# Mutating a minibinder against a HAD hydrolase-like protein

The starting design is a 78-residue minibinder with no well-defined position on its target, a HAD hydrolase-like protein from Bacillales. All structures and binding changes described here are computational predictions, not experimental observations.

Target sequence, possibly one domain of the protein: MLQALIFDMDGTLFQTDKILELSLDDTFDHLRSLQLWDTVTPIDKYREIMGVPLPKVWEALLPDHSIEIREQTDAYFLDRIIENIKSGKGSLYPNVKEIFTYIKENNCSIYIASNGLKEYLRAIVTYYALDKWVIE

Starting binder: SDVIDRFLDRAQELYDKIDDEDLRDSLGRFVDRSLDILKRILEENPDDVTGVTVQIRRNGNFFFIFVVIEVDDDDDDD

Co-folded model of the target and the binder:
Amino acid sequence: MLQALIFDMDGTLFQTDKILELSLDDTFDHLRSLQLWDTVTPIDKYREIMGVPLPKVWEALLPDHSIEIREQTDAYFLDRIIENIKSGKGSLYPNVKEIFTYIKENNCSIYIASNGLKEYLRAIVTYYALDKWVIE
Amino acid sequence: SDVIDRFLDRAQELYDKIDDEDLRDSLGRFVDRSLDILKRILEENPDDVTGVTVQIRRNGNFFFIFVVIEVDDDDDDD
Repeated sequence: MLQALIFDMDGTLFQTDKILELSLDDTFDHLRSLQLWDTVTPIDKYREIMGVPLPKVWEALLPDHSIEIREQTDAYFLDRIIENIKSGKGSLYPNVKEIFTYIKENNCSIYIASNGLKEYLRAIVTYYALDKWVIE
Repeated sequence: SDVIDRFLDRAQELYDKIDDEDLRDSLGRFVDRSLDILKRILEENPDDVTGVTVQIRRNGNFFFIFVVIEVDDDDDDD
């Protein structure tokens, strides 16, 4: 019997929290270098609102900055996320590849459904070499 | 009995338990993406899908999800 499995990436296969927090600190380092921020990265506030849409994140973290600065910050954050994944700074949850190998040995197809951008998903799939198991 | 109906029922059960509007929106978008994949699989195997098993749980601000789709493949070419 042929089976297909659909997995969520964020919080199921990939430890998204780690990469997001690292990339947030990179982003605020950038803001500090531009004299647009002058204190520590607001990591505790970010942790309270993780999971909300990114525009709401910047409204919460940068309430006194212009819409233009928030949009630039959003773009920089997304670029940092992808580059940090490509640099190997993220992590899969334990045993993901072992589980995928077992699933493939049983002639099951693997799909990934994710809310994230295609470039983000592709970066994870490419870095961890998941493309040999995953159809989409 | 319908594969799509079972998937949507399971997603609705979780959706009803979530009070956080942003998490409900995130679940809704994930369900939509998963449904598109499921429909593609059903389109490619229109009479062969015999069952679905669904695991959807909240994992902090994310969801732990897998969907197992069983396909009857007797007499089909490999």

Each trial mutates the parent sequence, meaning the best binder so far. Target residues are labeled as such, and all others belong to the binder.

## Trial 1: Arginine 33 to glutamate, aspartate 72 to arginine

Arg33 lies in helix 2 and Asp72 in a loop, neither with assignable contacts. The variant is predicted to engage the target about as strongly as the parent sequence, which is kept. It still finds no definite placement.

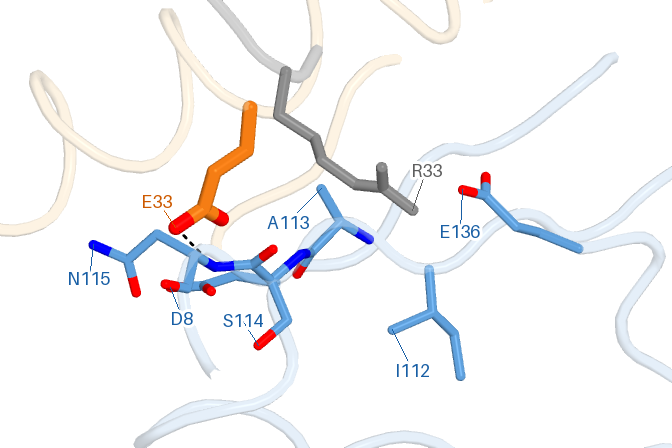
Arginine 33 to glutamate near target Ala113, Ser114 and Asn115, with the old side chain gray, the new one orange and target residues blue. Throughout, dashed lines are the polar contacts of just the one model drawn; the text goes by what most predictions agree on, which may be fewer bonds.

## Trial 2: Serine 34 to alanine, isoleucine 69 to valine

Ser34 in helix 2 and Ile69 in strand 2 likewise lack defined partners. With these mutations, predicted binding improves, and both are carried forward.

The binder now docks. Val69 rests against target Ala4 and shares a backbone hydrogen bond with it, as neighboring strands do in a β-sheet. Ala34 grazes target Ile6 and Ala113. Valine favors strands and alanine favors helices, so either mutation may help.

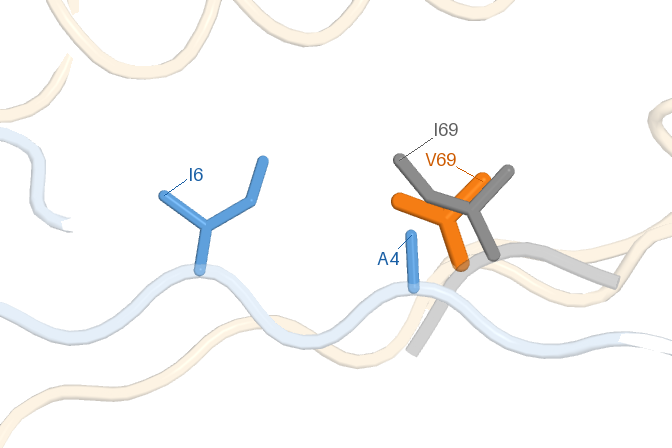
Isoleucine 69 to valine, with target Ala4 and Ile6.

## Trial 3: Arginine 33 to glutamate, isoleucine 65 to glutamate

Arg33 lies against target Ala113, Ser114 and Asn115. Ile65, in strand 2, touches target Asp8 and makes backbone hydrogen bonds to target Asp8 and Thr12. Following these mutations, the binder is expected to bind far less tightly, and both are discarded. The defined placement disappears, plausibly because Glu65 brings negative charge beside target Asp8.

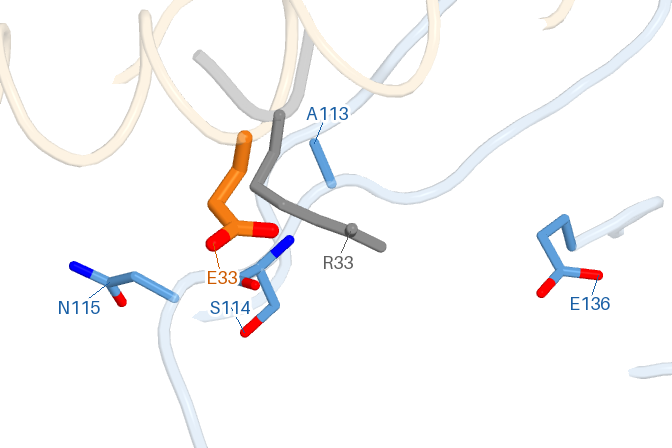
Arginine 33 to glutamate, with target Ala113, Ser114, Asn115 and Glu136.

## Trial 4: Aspartate 22 to glycine, phenylalanine 30 to leucine

In helix 2, Asp22 brushes target Val52, while Phe30 sits against target Asp8 and Ala113. When the pair is modeled, the complex is about as stable as before, so the parent sequence stays.

Leu30 keeps those partners and adds target Ser114 and Asn115, while Gly22 skims target Val52, Pro53 and Lys56. Contacts elsewhere are both gained and lost, and may cancel.

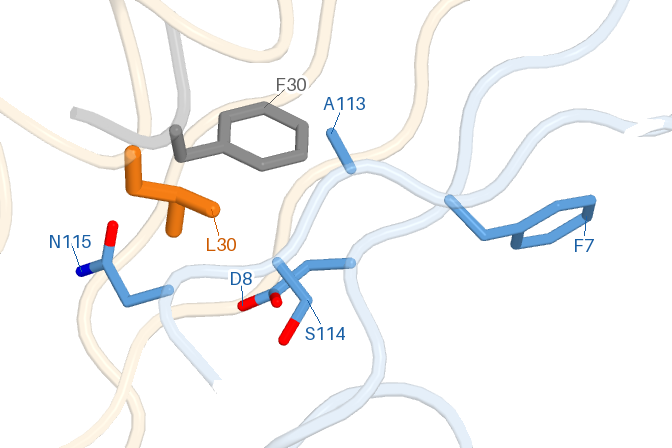
Phenylalanine 30 to leucine, with target Asp8, Ala113, Ser114 and Asn115.

## Trial 5: Leucine 23 to isoleucine, phenylalanine 62 to isoleucine

Leu23 in helix 2 has no lasting contact, whereas Phe62 in strand 2 covers target Asp10, Gly11, Thr16, Asp17 and Met50. Predicted affinity falls sharply, and the pair is dropped. No reliable docking remains. Isoleucine may be too small to replace the ring, although β-branching at position 23 could also disturb the helix.

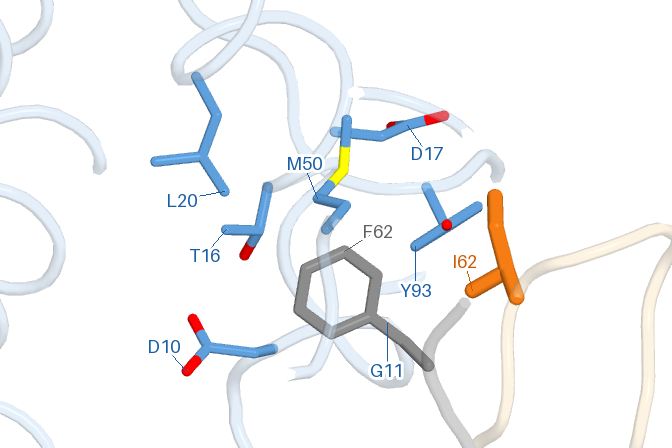
Phenylalanine 62 to isoleucine, overlaid on the parent complex, with target Asp10, Thr16, Asp17 and Met50.

## Trial 6: Asparagine 59 to aspartate

Asn59, in strand 1, hydrogen-bonds to target Tyr93 and the backbone of target Gly11. The computed effect on binding is strongly unfavorable, and asparagine stays. The variant has no settled position. Aspartate is similar in shape but is charged and lacks the amide's hydrogen-bond donor, which this site probably needs.

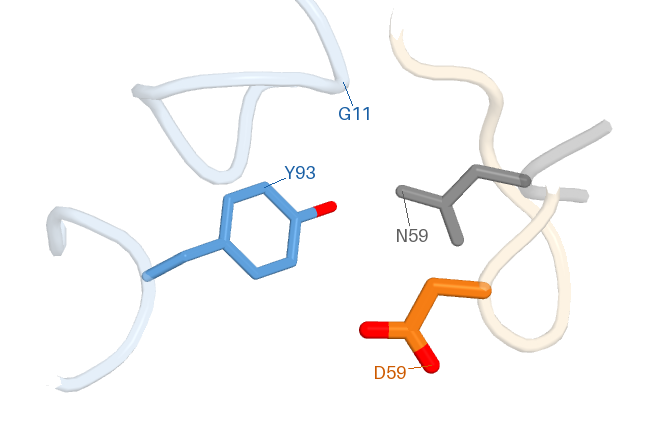
Asparagine 59 to aspartate, overlaid on the parent complex, with target Gly11 and Tyr93.

## Trial 7: Arginine 33 to glutamate, isoleucine 65 to alanine

Arg33 again starts against target Ala113 through Asn115, and Ile65 beside target Asp8 and Thr12. This variant is predicted to engage the target more strongly and becomes the parent sequence.

Ala65 preserves the backbone hydrogen bonds, and Glu33 touches target Ala113 and Ser114. Asn61 shifts its hydrogen bond from the backbone of target Arg47 to that of target Met50. Only position 65 differs from trial 3, so alanine suits it far better than glutamate, though the gain over the parent could come from either mutation.

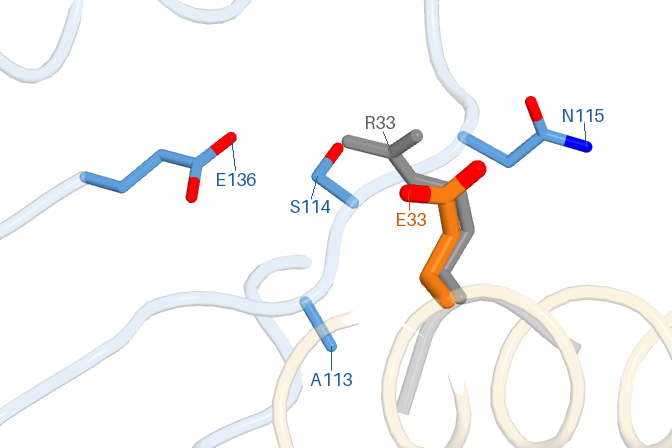
Arginine 33 to glutamate, with target Ala113, Ser114, Asn115 and Glu136.

## Trial 8: Phenylalanine 30 to histidine, phenylalanine 63 to valine

Phe30 contacts target Asp8 and Ala113, and the backbone of Phe63, in strand 2, bonds to target Thr12. Here, predicted binding gets much worse, and neither mutation is kept. Docking becomes uncertain, perhaps because histidine is too polar for position 30, though Val63 may contribute.

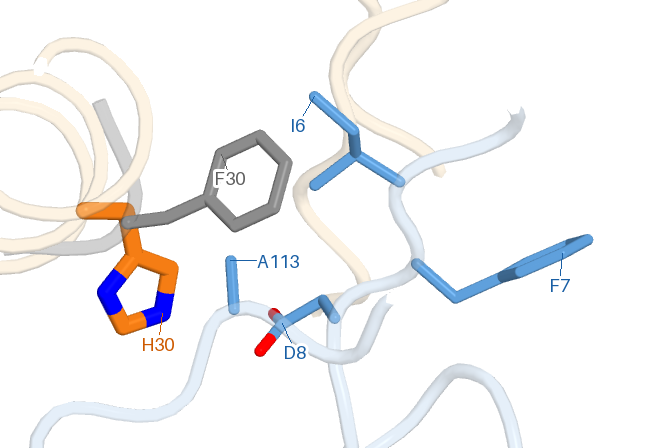
Phenylalanine 30 to histidine, overlaid on the parent complex, with target Ile6, Phe7, Asp8 and Ala113.

## Trial 9: Serine 26 to glutamine

Ser26, in helix 2, makes no consistent contact. Following this mutation, the binder is expected to bind more tightly, and Gln26 is carried forward. It just reaches target Gly51, and Asn61 returns to target Arg47. So light a contact explains little, but glutamine's greater helix propensity may help.

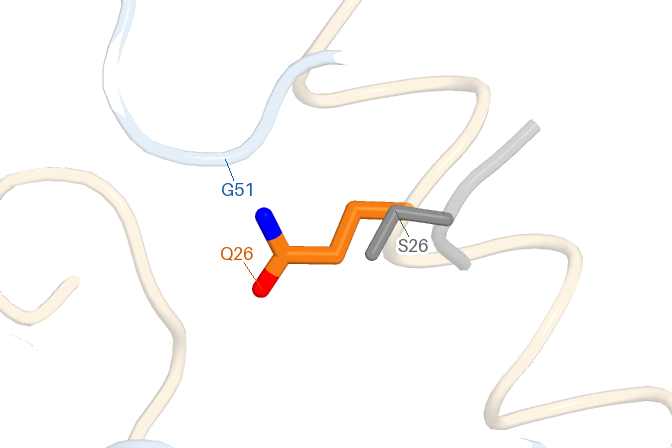
Serine 26 to glutamine, with target Gly51.

## Trial 10: Leucine 42 to isoleucine, valine 71 to isoleucine

Leu42 in helix 2 has no regular partner, while Val71 in strand 2 pairs its backbone with that of target Leu2. When these mutations are modeled, the complex is stabilized, and both join the parent sequence.

Ile71 keeps the pairing and now also nestles against target Leu2, while Ile42 stays unengaged. The added hydrophobic contact is the likelier cause, although neither mutation is tested alone.

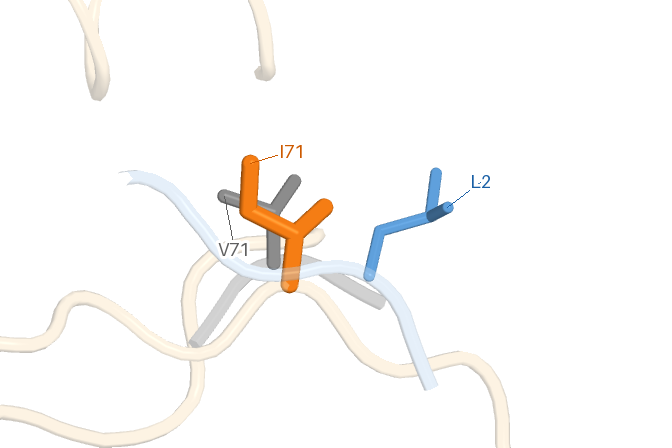
Valine 71 to isoleucine, with target Leu2.

## Trial 11: Phenylalanine 30 to histidine, isoleucine 41 to leucine

Phe30 meets target Asp8 and Ala113, and Ile41, farther along helix 2, leans on target Tyr111. Predicted affinity decreases greatly, and the parent sequence stands. No clear interface survives. The histidine shared with trial 8 is the natural suspect.

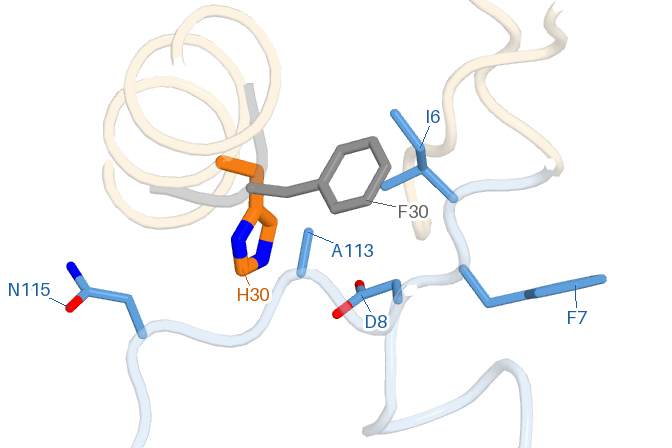
Phenylalanine 30 to histidine, overlaid on the parent complex, with target Ile6, Asp8, Ala113 and Asn115.

## Trial 12: Aspartate 22 to tyrosine, aspartate 32 to arginine

Asp22 now rests on target Val52, while Asp32, also in helix 2, has no persistent contact. The computed effect on binding is roughly neutral, and neither mutation is adopted. Tyr22 spreads over target Val52, Pro53 and Lys56, and Arg32 finds no partner. Covering more of this patch apparently adds little.

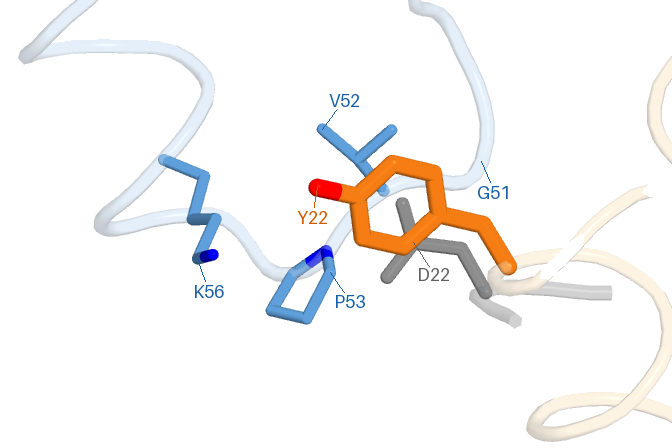
Aspartate 22 to tyrosine, with target Val52, Pro53 and Lys56.

## Trial 13: Phenylalanine 30 to histidine

Phe30, against target Asp8 and Ala113, now changes alone. The variant is predicted to engage the target far less strongly and is set aside. Histidine by itself is enough to unsettle the docking. Since leucine is tolerated in trial 4, hydrophobicity probably matters more here than a ring.

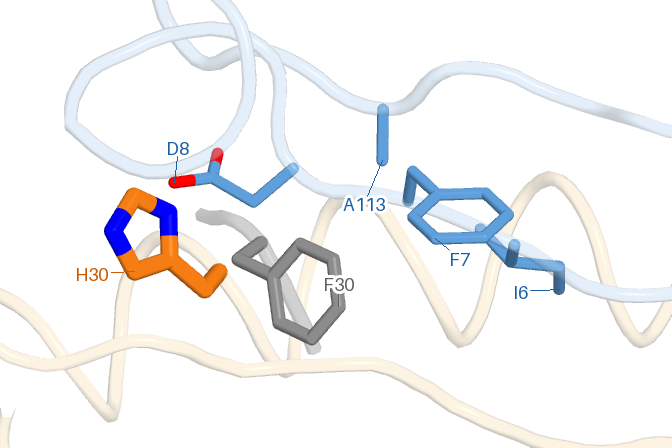
Phenylalanine 30 to histidine, with target Ile6, Phe7, Asp8 and Ala113.

## Trial 14: Phenylalanine 64 to tyrosine, valine 68 to tyrosine

In strand 2, Phe64 touches target Thr12, and Val68 touches target Gln3 and Leu5. With the two tyrosines, predicted binding gets worse, so neither is kept. Yet the old contacts persist, Tyr68 hydrogen-bonds to target Gln3, and Phe66 reaches target Leu5. The contacts do not explain the decline.

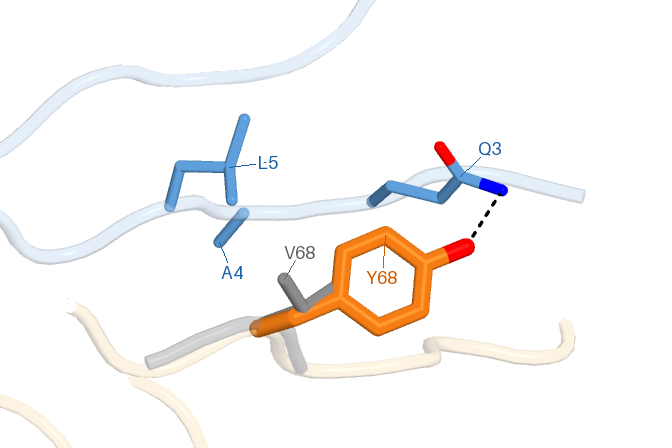
Valine 68 to tyrosine, with target Gln3, Ala4 and Leu5.

## Trial 15: Isoleucine 37 to leucine, asparagine 59 to tryptophan

Ile37, in helix 2, fits against target Ile6, Tyr111 and Ala113, while Asn59 bonds to target Gly11 and Tyr93. After these mutations, much looser binding is expected, and both are discarded. The binder's placement is lost. Removing the Asn59 amide is a likely cause, as in trial 6, though Leu37 may also fit poorly.

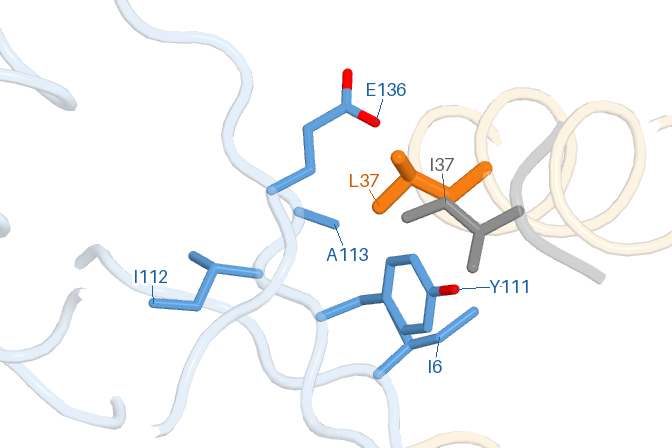
Isoleucine 37 to leucine, with target Ile6, Tyr111 and Ala113.

## Trial 16: Aspartate 22 to asparagine, alanine 34 to leucine

Asp22 contacts target Val52, and Ala34 lightly meets target Ile6 and Ala113. The modeled complex is severely destabilized, and the parent sequence is retained. No dependable arrangement emerges. Position 22 has accepted glycine and tyrosine, so crowding by Leu34 is the more plausible cause.

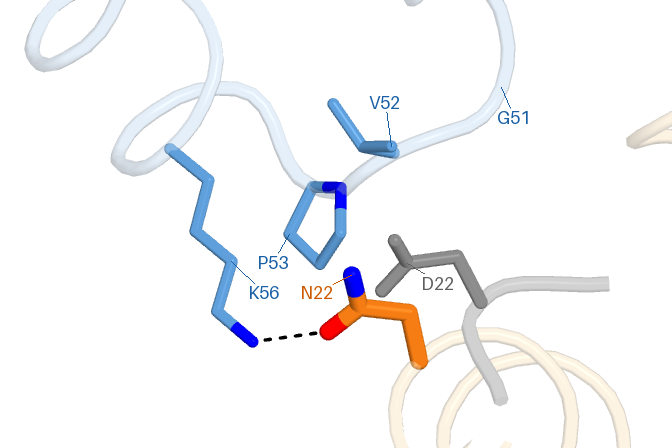
Aspartate 22 to asparagine, with target Val52, Pro53 and Lys56.

## Trial 17: Aspartate 22 to tryptophan, phenylalanine 62 to asparagine

Asp22 lies on target Val52, and Phe62 spans target Asp10, Thr16, Asp17 and Met50. Predicted affinity decreases, and the pair is dropped.

Trp22 moves onto target Gly51 and Pro53. Asn62 reaches only target Asp10 and Gly11, and Asn61 loses its bond to target Arg47. Loss of the broad ring probably matters, consistent with trial 5.

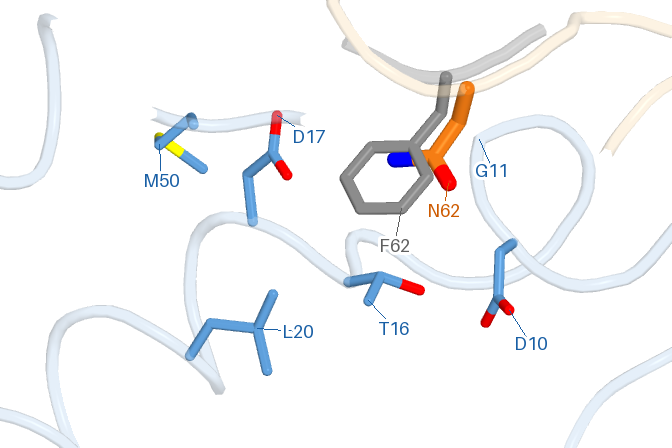
Phenylalanine 62 to asparagine, with target Asp10, Gly11, Thr16, Asp17 and Met50.

## Trial 18: Phenylalanine 30 to aspartate, asparagine 61 to tryptophan

Phe30 adjoins target Asp8 and Ala113. Asn61, in a loop, bonds to the backbone of target Arg47 and touches target Met50. The computed effect on binding is highly unfavorable, and neither mutation is kept. The interface is no longer defined. Asp30 may repel target Asp8, and Trp61 may disrupt the loop's hydrogen bonding.

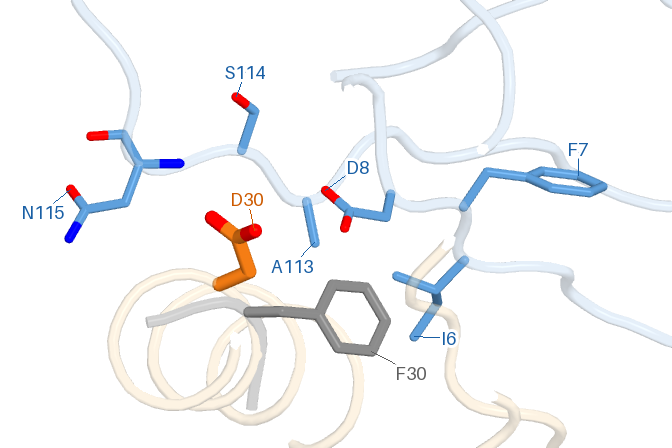
Phenylalanine 30 to aspartate, overlaid on the parent complex, with target Ile6, Phe7, Asp8 and Ala113.

## The final design and what the target wants

The best design comes from trial 10 and is predicted to bind far better than the start. Its new residues are Gln26, Glu33, Ala34, Ile42, Ala65, Val69 and Ile71.

Final binder: SDVIDRFLDRAQELYDKIDDEDLRDQLGRFVDEALDILKRIIEENPDDVTGVTVQIRRNGNFFFAFVVVEIDDDDDDD

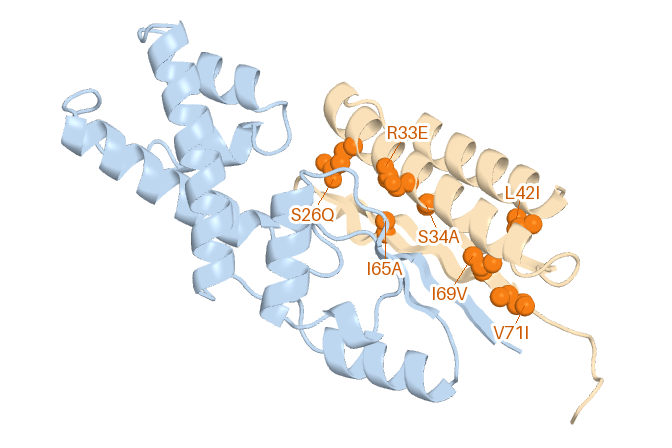
The final complex, with the target pale blue, the binder pale orange and side chains that differ from the start as orange spheres.

The predictions favor a binder that pairs a strand with the target. Ala65, Val67, Val69 and Ile71 form backbone hydrogen bonds with target Asp8, Ile6, Ala4 and Leu2, respectively. The favored side chains along this strand are nonpolar, small at 65 and β-branched at the others.

Helix 2 supplies a hydrophobic face, with Phe30, Ile37 and Ile41 together covering target Ile6, Asp8, Tyr111 and Ala113, while Arg29 and Glu33 meet target Asn115. Position 30 appears to need a sizable nonpolar side chain and position 34 a small one. Elsewhere, the predictions favor the amide of Asn59 and probably the ring of Phe62 and the amide of Asn61. Position 22 seems permissive.

The clearest things to avoid in these models are histidine at 30, aspartate at 59 and glutamate at 65. Aspartate at 30, leucine at 34, tryptophan at 59 or 61, smaller residues at 62, and tyrosines at 64 and 68 are also suspect, though each appears only alongside another mutation.